Side-chain swaps in a minibinder against a Trypanosoma DUF1935 protein

The target is a DUF1935 domain-containing protein from Trypanosoma. Its site offers exposed strand edges for backbone pairing, with hydrophobic side chains nearby and charged ones around the rim.

Target sequence: MGGGASSTSCDDPTTTSRIKYRNGYPKVLGDEVIGCFSTVDETGEVMAPPGLLYRIVDRSKRQWTFYNDAKEYNMVITGYFGPLNIIKALGKAKMWREMPSGLLIVELVVEPLRTEPYLEGVVTDGFDLRFRALPT

Starting 68-residue minibinder: QVGNFTITVEIEGVIFRFKNENGVLVASSDNPESDVRIEEDGDYTHVYIRLPDGRRFKFIFSRSELLQ

Structure prediction before any mutation:
Amino acid sequence: MGGGASSTSCDDPTTTSRIKYRNGYPKVLGDEVIGCFSTVDETGEVMAPPGLLYRIVDRSKRQWTFYNDAKEYNMVITGYFGPLNIIKALGKAKMWREMPSGLLIVELVVEPLRTEPYLEGVVTDGFDLRFRALPT
Amino acid sequence: QVGNFTITVEIEGVIFRFKNENGVLVASSDNPESDVRIEEDGDYTHVYIRLPDGRRFKFIFSRSELLQ
């Protein structure tokens, strides 16, 4: 009898993402991936060079996390959130309120292949996210 | 719920803007030699961009994020 143990599957049955990452994978699963992009050919199929940046939302924890799937860019993320948002920065992200506008600014740099938490809270007063891909 | 939002992407000196107002996504670029188009697949909205040198990228927005 003996069967040896089967190899462990590499698939994660709890992920909600349908995106096949090119270079690595994020360290968190989240409920969905929002605002991501990757390199594609004219038929829409993924090509090298690899995908760039993914925003991962965990609605139960009210958290946003970024995963940088690029090898060649640092991703600088600067968010401008409406003054009525109730949020706080997570991890390495820095937050401050800009006066006199009252906007909440959240800045984070995500190095290649890193997964970094960004913010926690309820975002209901709008936002403007700026992503800058800076060569390493 | 998420309010209206704008996402701005600067890559290789070109700036792309994606603006969601009341579930309607509009995309634009600051470079006339670039291109942008939007496709929907039911669960997601895909925004395809092309740099002046021909490199292409795709952004994905979930339908739930765009609608609320």
């Amino acid at each position: 009898m003996g069967g040896g143990a089967s190899s462990t599957s590499c698939d994660d049955p709890t992920t909600t993402s349908r995106i096949k990452y090119r270079n690595g994978y994020p360290k968190v699963l989240g409920d969905e991936v929002i605002g991501c992009f990757s390199t594609v050919d004219e038929t829409g199929e993924v090509m090298a060079p690899p995908g760039l940046l993914y925003r991962i939302v965990d609605r139960s924890k009210r958290q946003w996390t970024f995963y940088n799937d690029a090898k060649e860019y640092n991703m600088v993320i600067t968010g401008y959130f409406g003054p009525l948002n109730i949020i706080k920065a997570l991890g390495k992200a820095k937050m401050w309120r800009e006066m006199p506008s009252g906007l909440l600014i959240v800045e984070l740099v995500v190095e290649p292949l890193r997964t970094e938490p960004y913010l926690e809270g309820v975002v209901t007063d709008g936002f403007d996210l700026r992503f800058r891909a800076l060569p390493t | 719920q998420v309010g209206n939002f704008t996402i701005t992407v600067e890559i290789e000196g070109v700036i792309f803007r994606f603006k969601n107002e009341n579930g309607v996504l509009v995309a634009s670029s600051d470079n006339p030699e670039s291109d942008v188009r939007i496709e929907e697949d039911g669960d997601y909205t895909h925004v395809y961009i092309r740099l002046p040198d021909g490199r292409r990228f795709k952004f994905i927005f979930s339908r739930s994020e765009l609608l609320q």

Initially, binder strand 1 pairs with target F127 to A133, while strand 6 runs along target G35 to V40. All structures and binding outcomes here come from computed models, not measurements. Each variant is compared with the parent sequence, meaning the best design so far.

1. T6->H/K58->H. In strand 1, T6 rests against target D128; in strand 6, K58 touches target V40. Predicted binding by this variant surpasses that of the parent sequence, so both swaps carry forward. The histidines keep the backbone hydrogen bonds but give up that packing, while binder V9 gains contact with target F37. The interface may settle better overall, though neither swap can be credited alone.

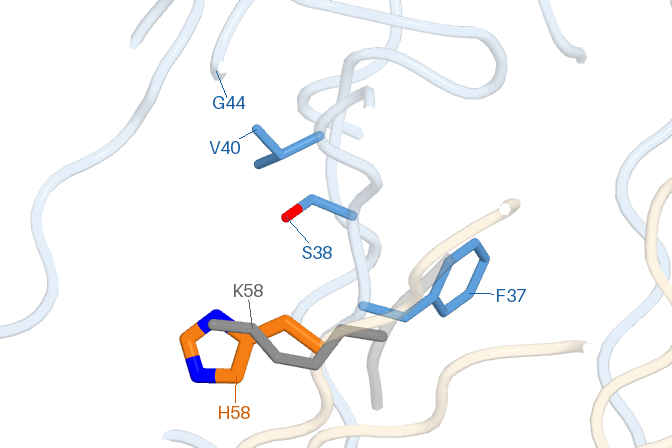
Binder K58->H near target F37, S38, V40 and G44, with the old side chain gray, the new one orange and target residues blue. In every panel, a dashed line is a polar contact in that particular model; only those that persist from model to model count as bonds in the text.

2. I7->L/F59->W. I7 in strand 1 contacts target F131, and F59 in strand 6 contacts target F37. With this variant, binding is expected to decrease sharply, and the parent sequence stays. No reliable binding arrangement emerges, so contacts cannot explain the loss, although altered branching or a larger ring might fit poorly.

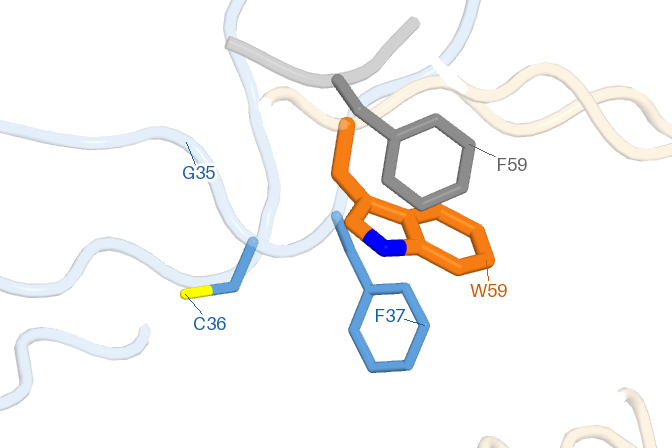
Binder F59->W beside target G35, C36 and F37.

3. H58->R/F61->M. In strand 6, H58 pairs through its backbone with target S38, and F61 grazes target V33 to G35. Per the model, binding moves downward, and both swaps are dropped. R58 reaches target V46 and M61 finds no steady partner. The binder shifts, and its H6 loses pairing with target F127 and L129, which plausibly outweighs the new contacts.

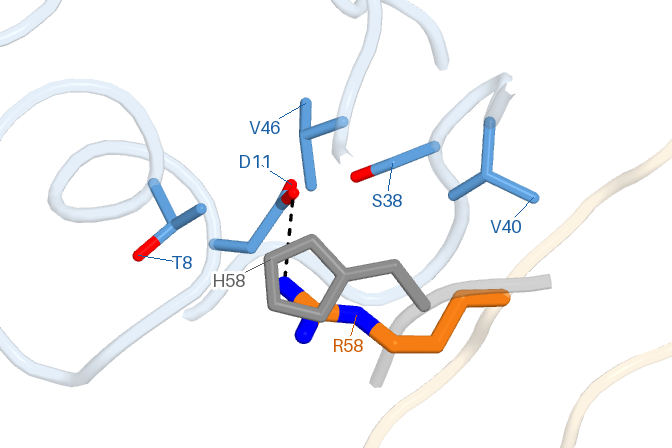
Binder H58->R with target T8, D11, S38, V40 and V46.

4. T8->Y/F61->Q. Binder T8 pairs with target L129 and F131 and lies against R130, while F61 skims target V33 to G35. Predicted binding trails far behind that of the parent sequence, which stays. The model cannot place the binder confidently, leaving it unclear whether the bulky tyrosine or the polar glutamine is responsible.

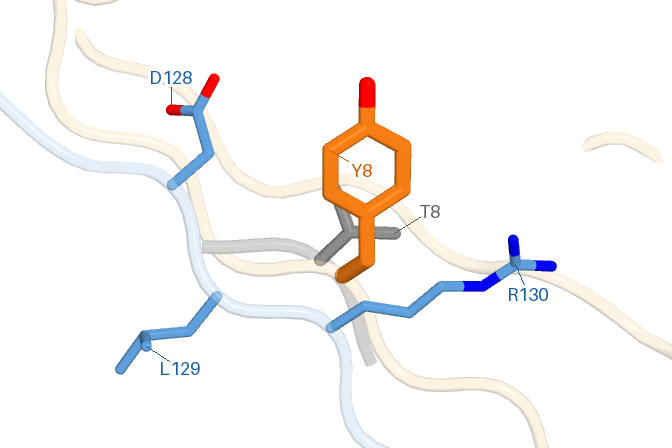
Binder T8->Y beside target D128, L129 and R130.

5. H6->N/Y44->F. H6 pairs with target F127 and L129, and Y44 in strand 5 touches target I19. Once these swaps are made, binding is expected to increase, and both are kept. N6 retains the pairing and adds contact with target D128, while F44 meets target R18 as well as I19. A compact polar residue may suit the aspartate, and removing the hydroxyl may help the ring settle.

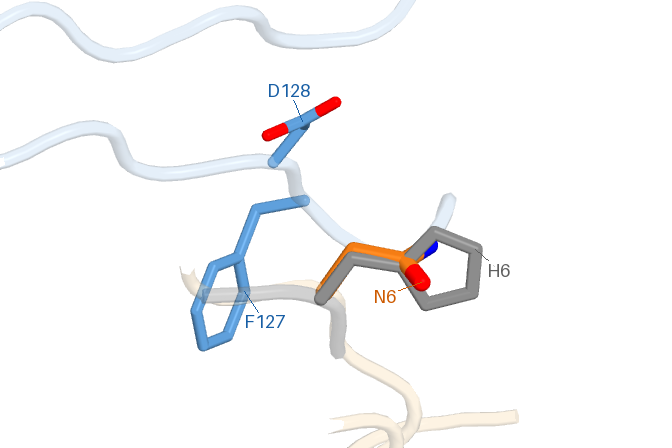
Binder H6->N beside target F127 and D128.

6. V9->A/H58->K. V9 in strand 1 leans on target F131, and H58 now pairs with target F37. Modelled binding moves steeply downward, so neither swap is kept. The binder shifts, with A9 touching target F37 instead of F131, and K58 pairing with target S38 and touching V40. Alanine may leave hydrophobic space unfilled, though the lysine could also contribute.

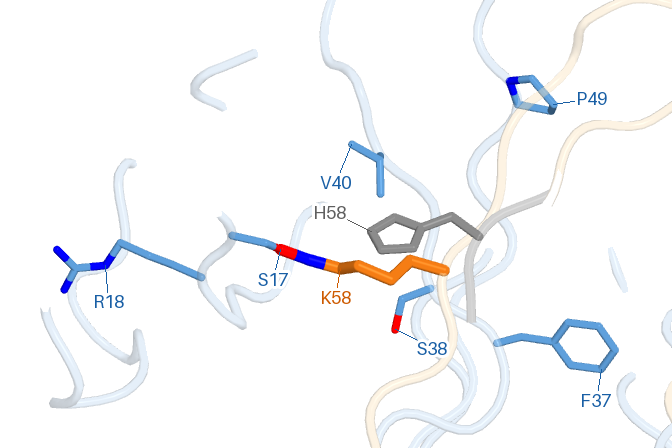
Binder H58->K with target residues including F37, S38 and V40.

7. V9->F/P52->V. V9 contacts target F131, whereas binder loop residue P52 has no steady target contact. Predicted binding surpasses that of the parent sequence, and both swaps carry forward. F9 reaches target F37, L52, M75, F131 and A133, while V52 remains off the interface. Filling this hydrophobic pocket is the likely explanation, although an indirect effect of V52 is not excluded.

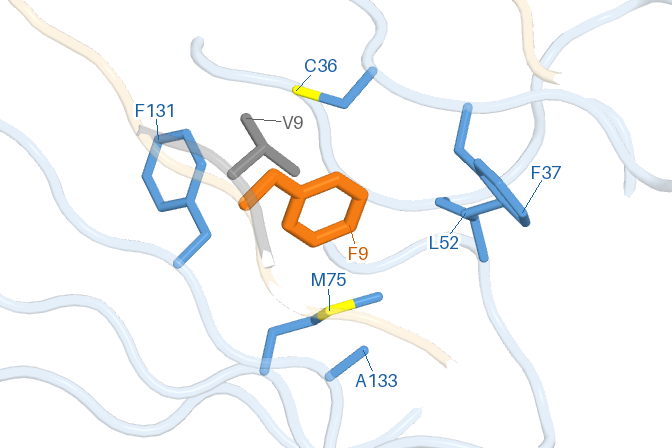
Binder V9->F among target C36, F37, L52, M75, F131 and A133.

8. N4->L/R56->Y. N4 in strand 1 pairs with target F127, and R56 in strand 6 touches target G44. Binding is expected to decrease greatly, so the parent sequence stands. L4 keeps its pairing, and Y56 engages target V40 and E42. Binder I7 loses contact with target F127 and binder S62 stops packing against target E32, but these changes hardly explain so large a drop.

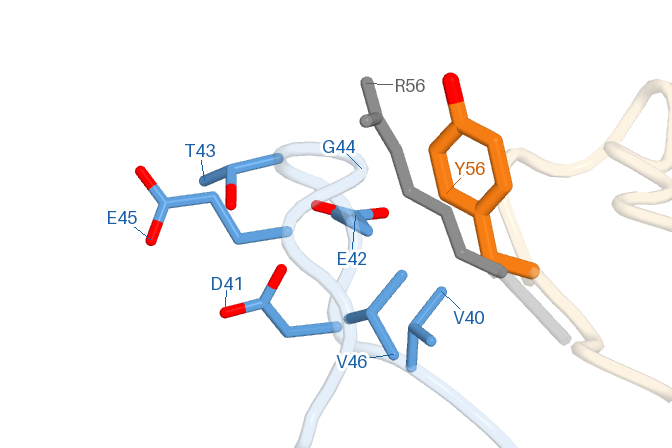
Binder R56->Y along target V40 to V46.

9. I7->R/Q68->W. I7 sits against target F127 and F131, while the terminal Q68 only brushes target E32 and R59. Per the model, binding moves far downward, and the swaps are discarded. W68 finds target G126 and F127, but the binder shifts and strand 1 loses its pairing with F127. R7 lies among target F127, L129 and F131 and close to R55, probably a poor setting for a positive charge.

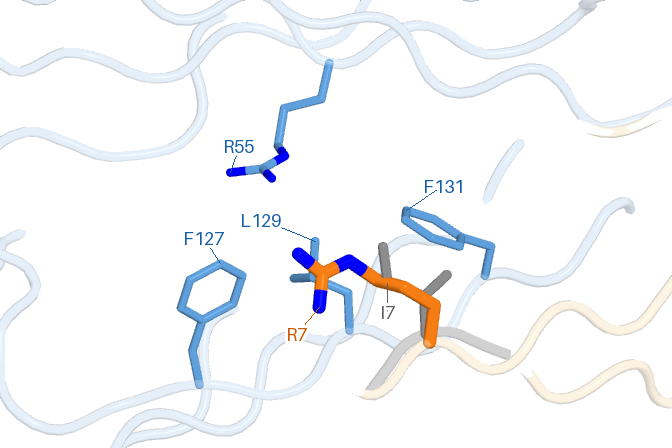
Binder I7->R near target R55, F127, L129 and F131.

10. N6->T/F9->V. N6 pairs with target F127 and L129, and F9 occupies the hydrophobic pocket. Predicted binding falls far short of that of the parent sequence, which is retained. T6 preserves the pairing and touches target D128, but V9 reaches only target F37 and F131. Losing contact with target L52, M75 and A133 is the likelier cost.

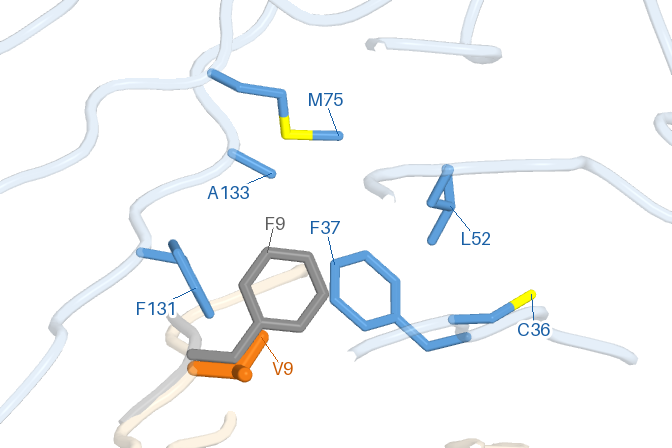
Binder F9->V among target C36, F37, L52, M75, F131 and A133.

11. F9->V/I60->P. F9 spans the pocket, and I60 in strand 6 pairs with target G35. With these swaps, binding is expected to decrease sharply, and neither is adopted. The binder shifts, V9 covers less of the pocket, and P60 touches target G2, G3 and G35 without pairing. Proline lacks a backbone NH, so weaker strand pairing may compound the loss of the ring.

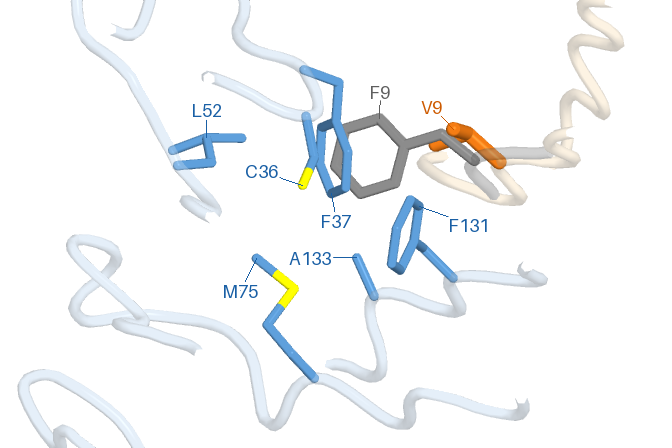
Binder F9->V with target residues including F37, L52, M75 and F131.

12. F9->V/D43->E. F9 fills the pocket, while binder loop residue D43 forms a salt bridge with target R18. Computed binding moves strongly downward, leaving the parent sequence in place. V9 again reaches only target F37 and F131, and E43 has no steady partner despite keeping the charge. Similar drops with different accompanying swaps point toward F9->V as a shared cause.

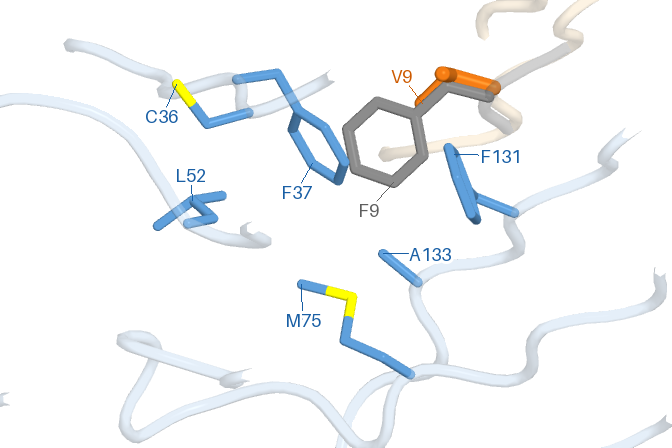
Binder F9->V facing target C36, F37, L52, M75, F131 and A133.

13. F59->L/F61->N. These strand 6 rings lie against target F37 and I34, respectively. Predicted binding trails that of the parent sequence by a wide margin, so both rings stay. L59 and N61 keep those partners, and L59 adds target G35, but packing is lost between binder I7 and target F127 and between binder D43 and target R18. The rings may provide fuller hydrophobic coverage or support the binder's own fold.

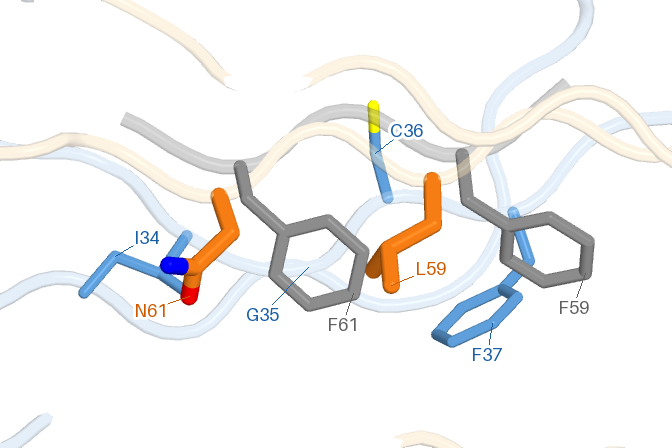
Binder F59->L/F61->N along target I34 to F37.

14. I7->A/R56->Y. I7 contacts target F127 and F131, and R56 contacts target G44. Binding is expected to decrease greatly, and the variant is set aside. A7 only grazes target L129 and F131, while Y56 touches target V40 and G44. The binder shifts and loses its pairing with target F127, suggesting that bulk at position 7 seats strand 1. However, R56->Y also appears in variant 8 and may share the blame.

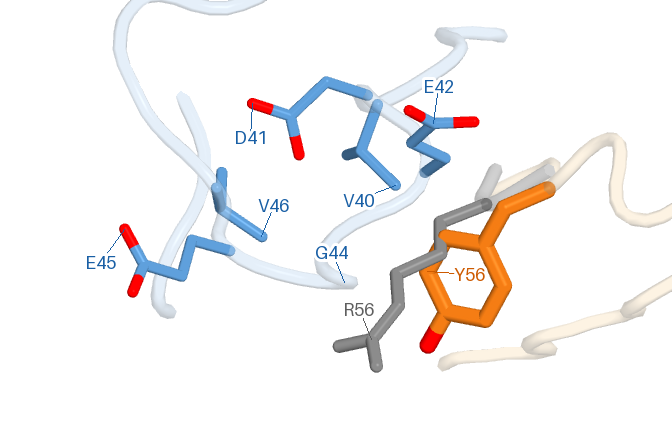
Binder R56->Y near target V40, D41, E42, G44, E45 and V46.

15. F9->M/E10->W. F9 sits in the pocket, and its neighbor E10 pairs with target F131 and A133 while lying along R132. Per the model, binding moves far downward, and neither swap is kept. W10 preserves the contacts of E10, but M9 reaches only target F37 and F131. Flexible methionine probably fills the pocket less well, and removing a negative charge beside target R132 may also hurt.

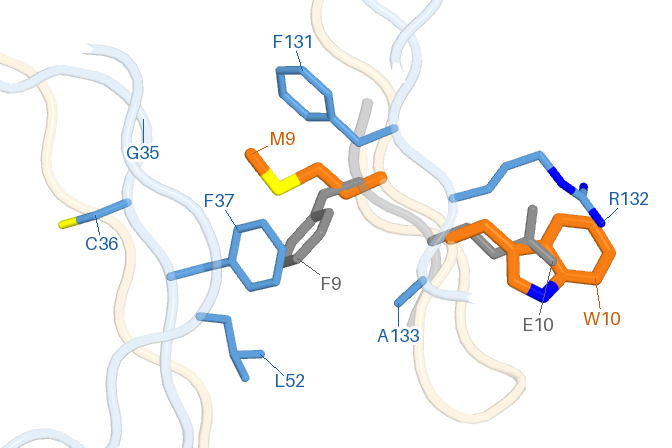
Binder F9->M/E10->W with target residues including F37, L52, F131, R132 and A133.

16. E12->Y/F57->N. Loop residue E12 touches and hydrogen-bonds to target Y73, while F57 in strand 6 brushes target F37 and S38. Predicted binding resembles that of the parent sequence, which stays. Y12 makes only glancing contact with target T39 and Y73, as does N57 with target S38 to V40. Both positions may be peripheral, or gains and losses elsewhere may cancel.

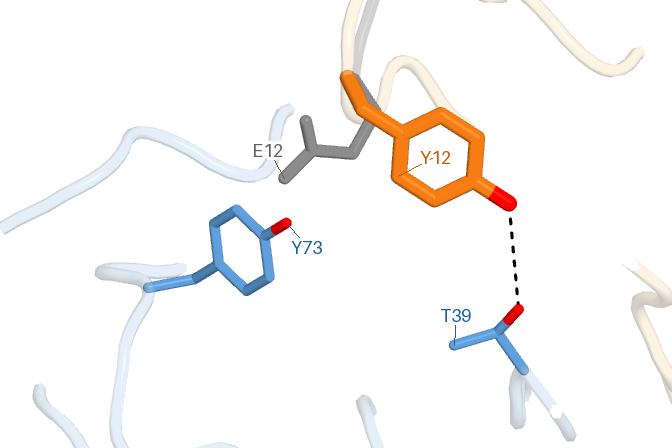
Binder E12->Y near target T39 and Y73.

The best design overall is variant 7, which differs from the start by T6->N/V9->F/Y44->F/P52->V/K58->H. It is predicted to bind far better than the starting design, with a confidently modelled interface.

Final sequence: QVGNFNITFEIEGVIFRFKNENGVLVASSDNPESDVRIEEDGDFTHVYIRLVDGRRFHFIFSRSELLQ

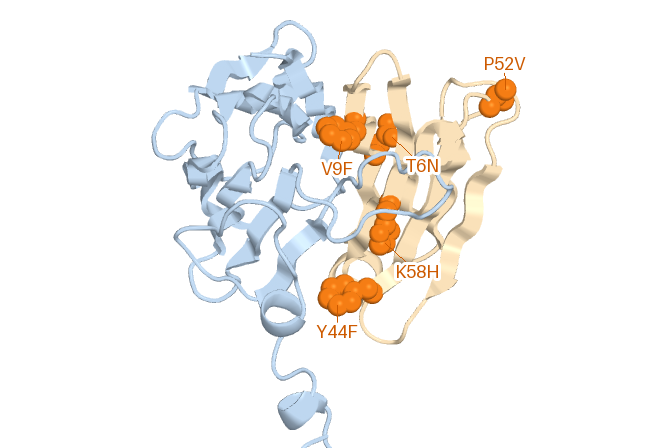
The whole final complex, with the target pale blue, the binder pale orange and side chains that differ from the start as orange spheres.

The predictions favor a binder that pairs with both target edges: positions 4, 6, 8 and 10 along target F127 to A133, and positions 58 and 60 along target G35 to S38. For packing, they favor phenylalanine at 9 in the pocket formed by target F37, L52, M75, F131 and A133, isoleucine at 7 against target F127 and F131, and phenylalanines at 59 and 61 against target F37 and I34. At the rim, the preferred model has asparagine at 6 and histidine at 58, puts binder F44 against target T15, R18 and I19, and matches binder D41 and D43 with target R18 and binder E65 with target R55.

Since the swaps all come in pairs, these individual preferences are inferences. With that caveat, the predictions argue against smaller side chains at 7 or 9, positive charge at 7, proline at 60, tyrosine at 56, and replacing the rings at 59 and 61.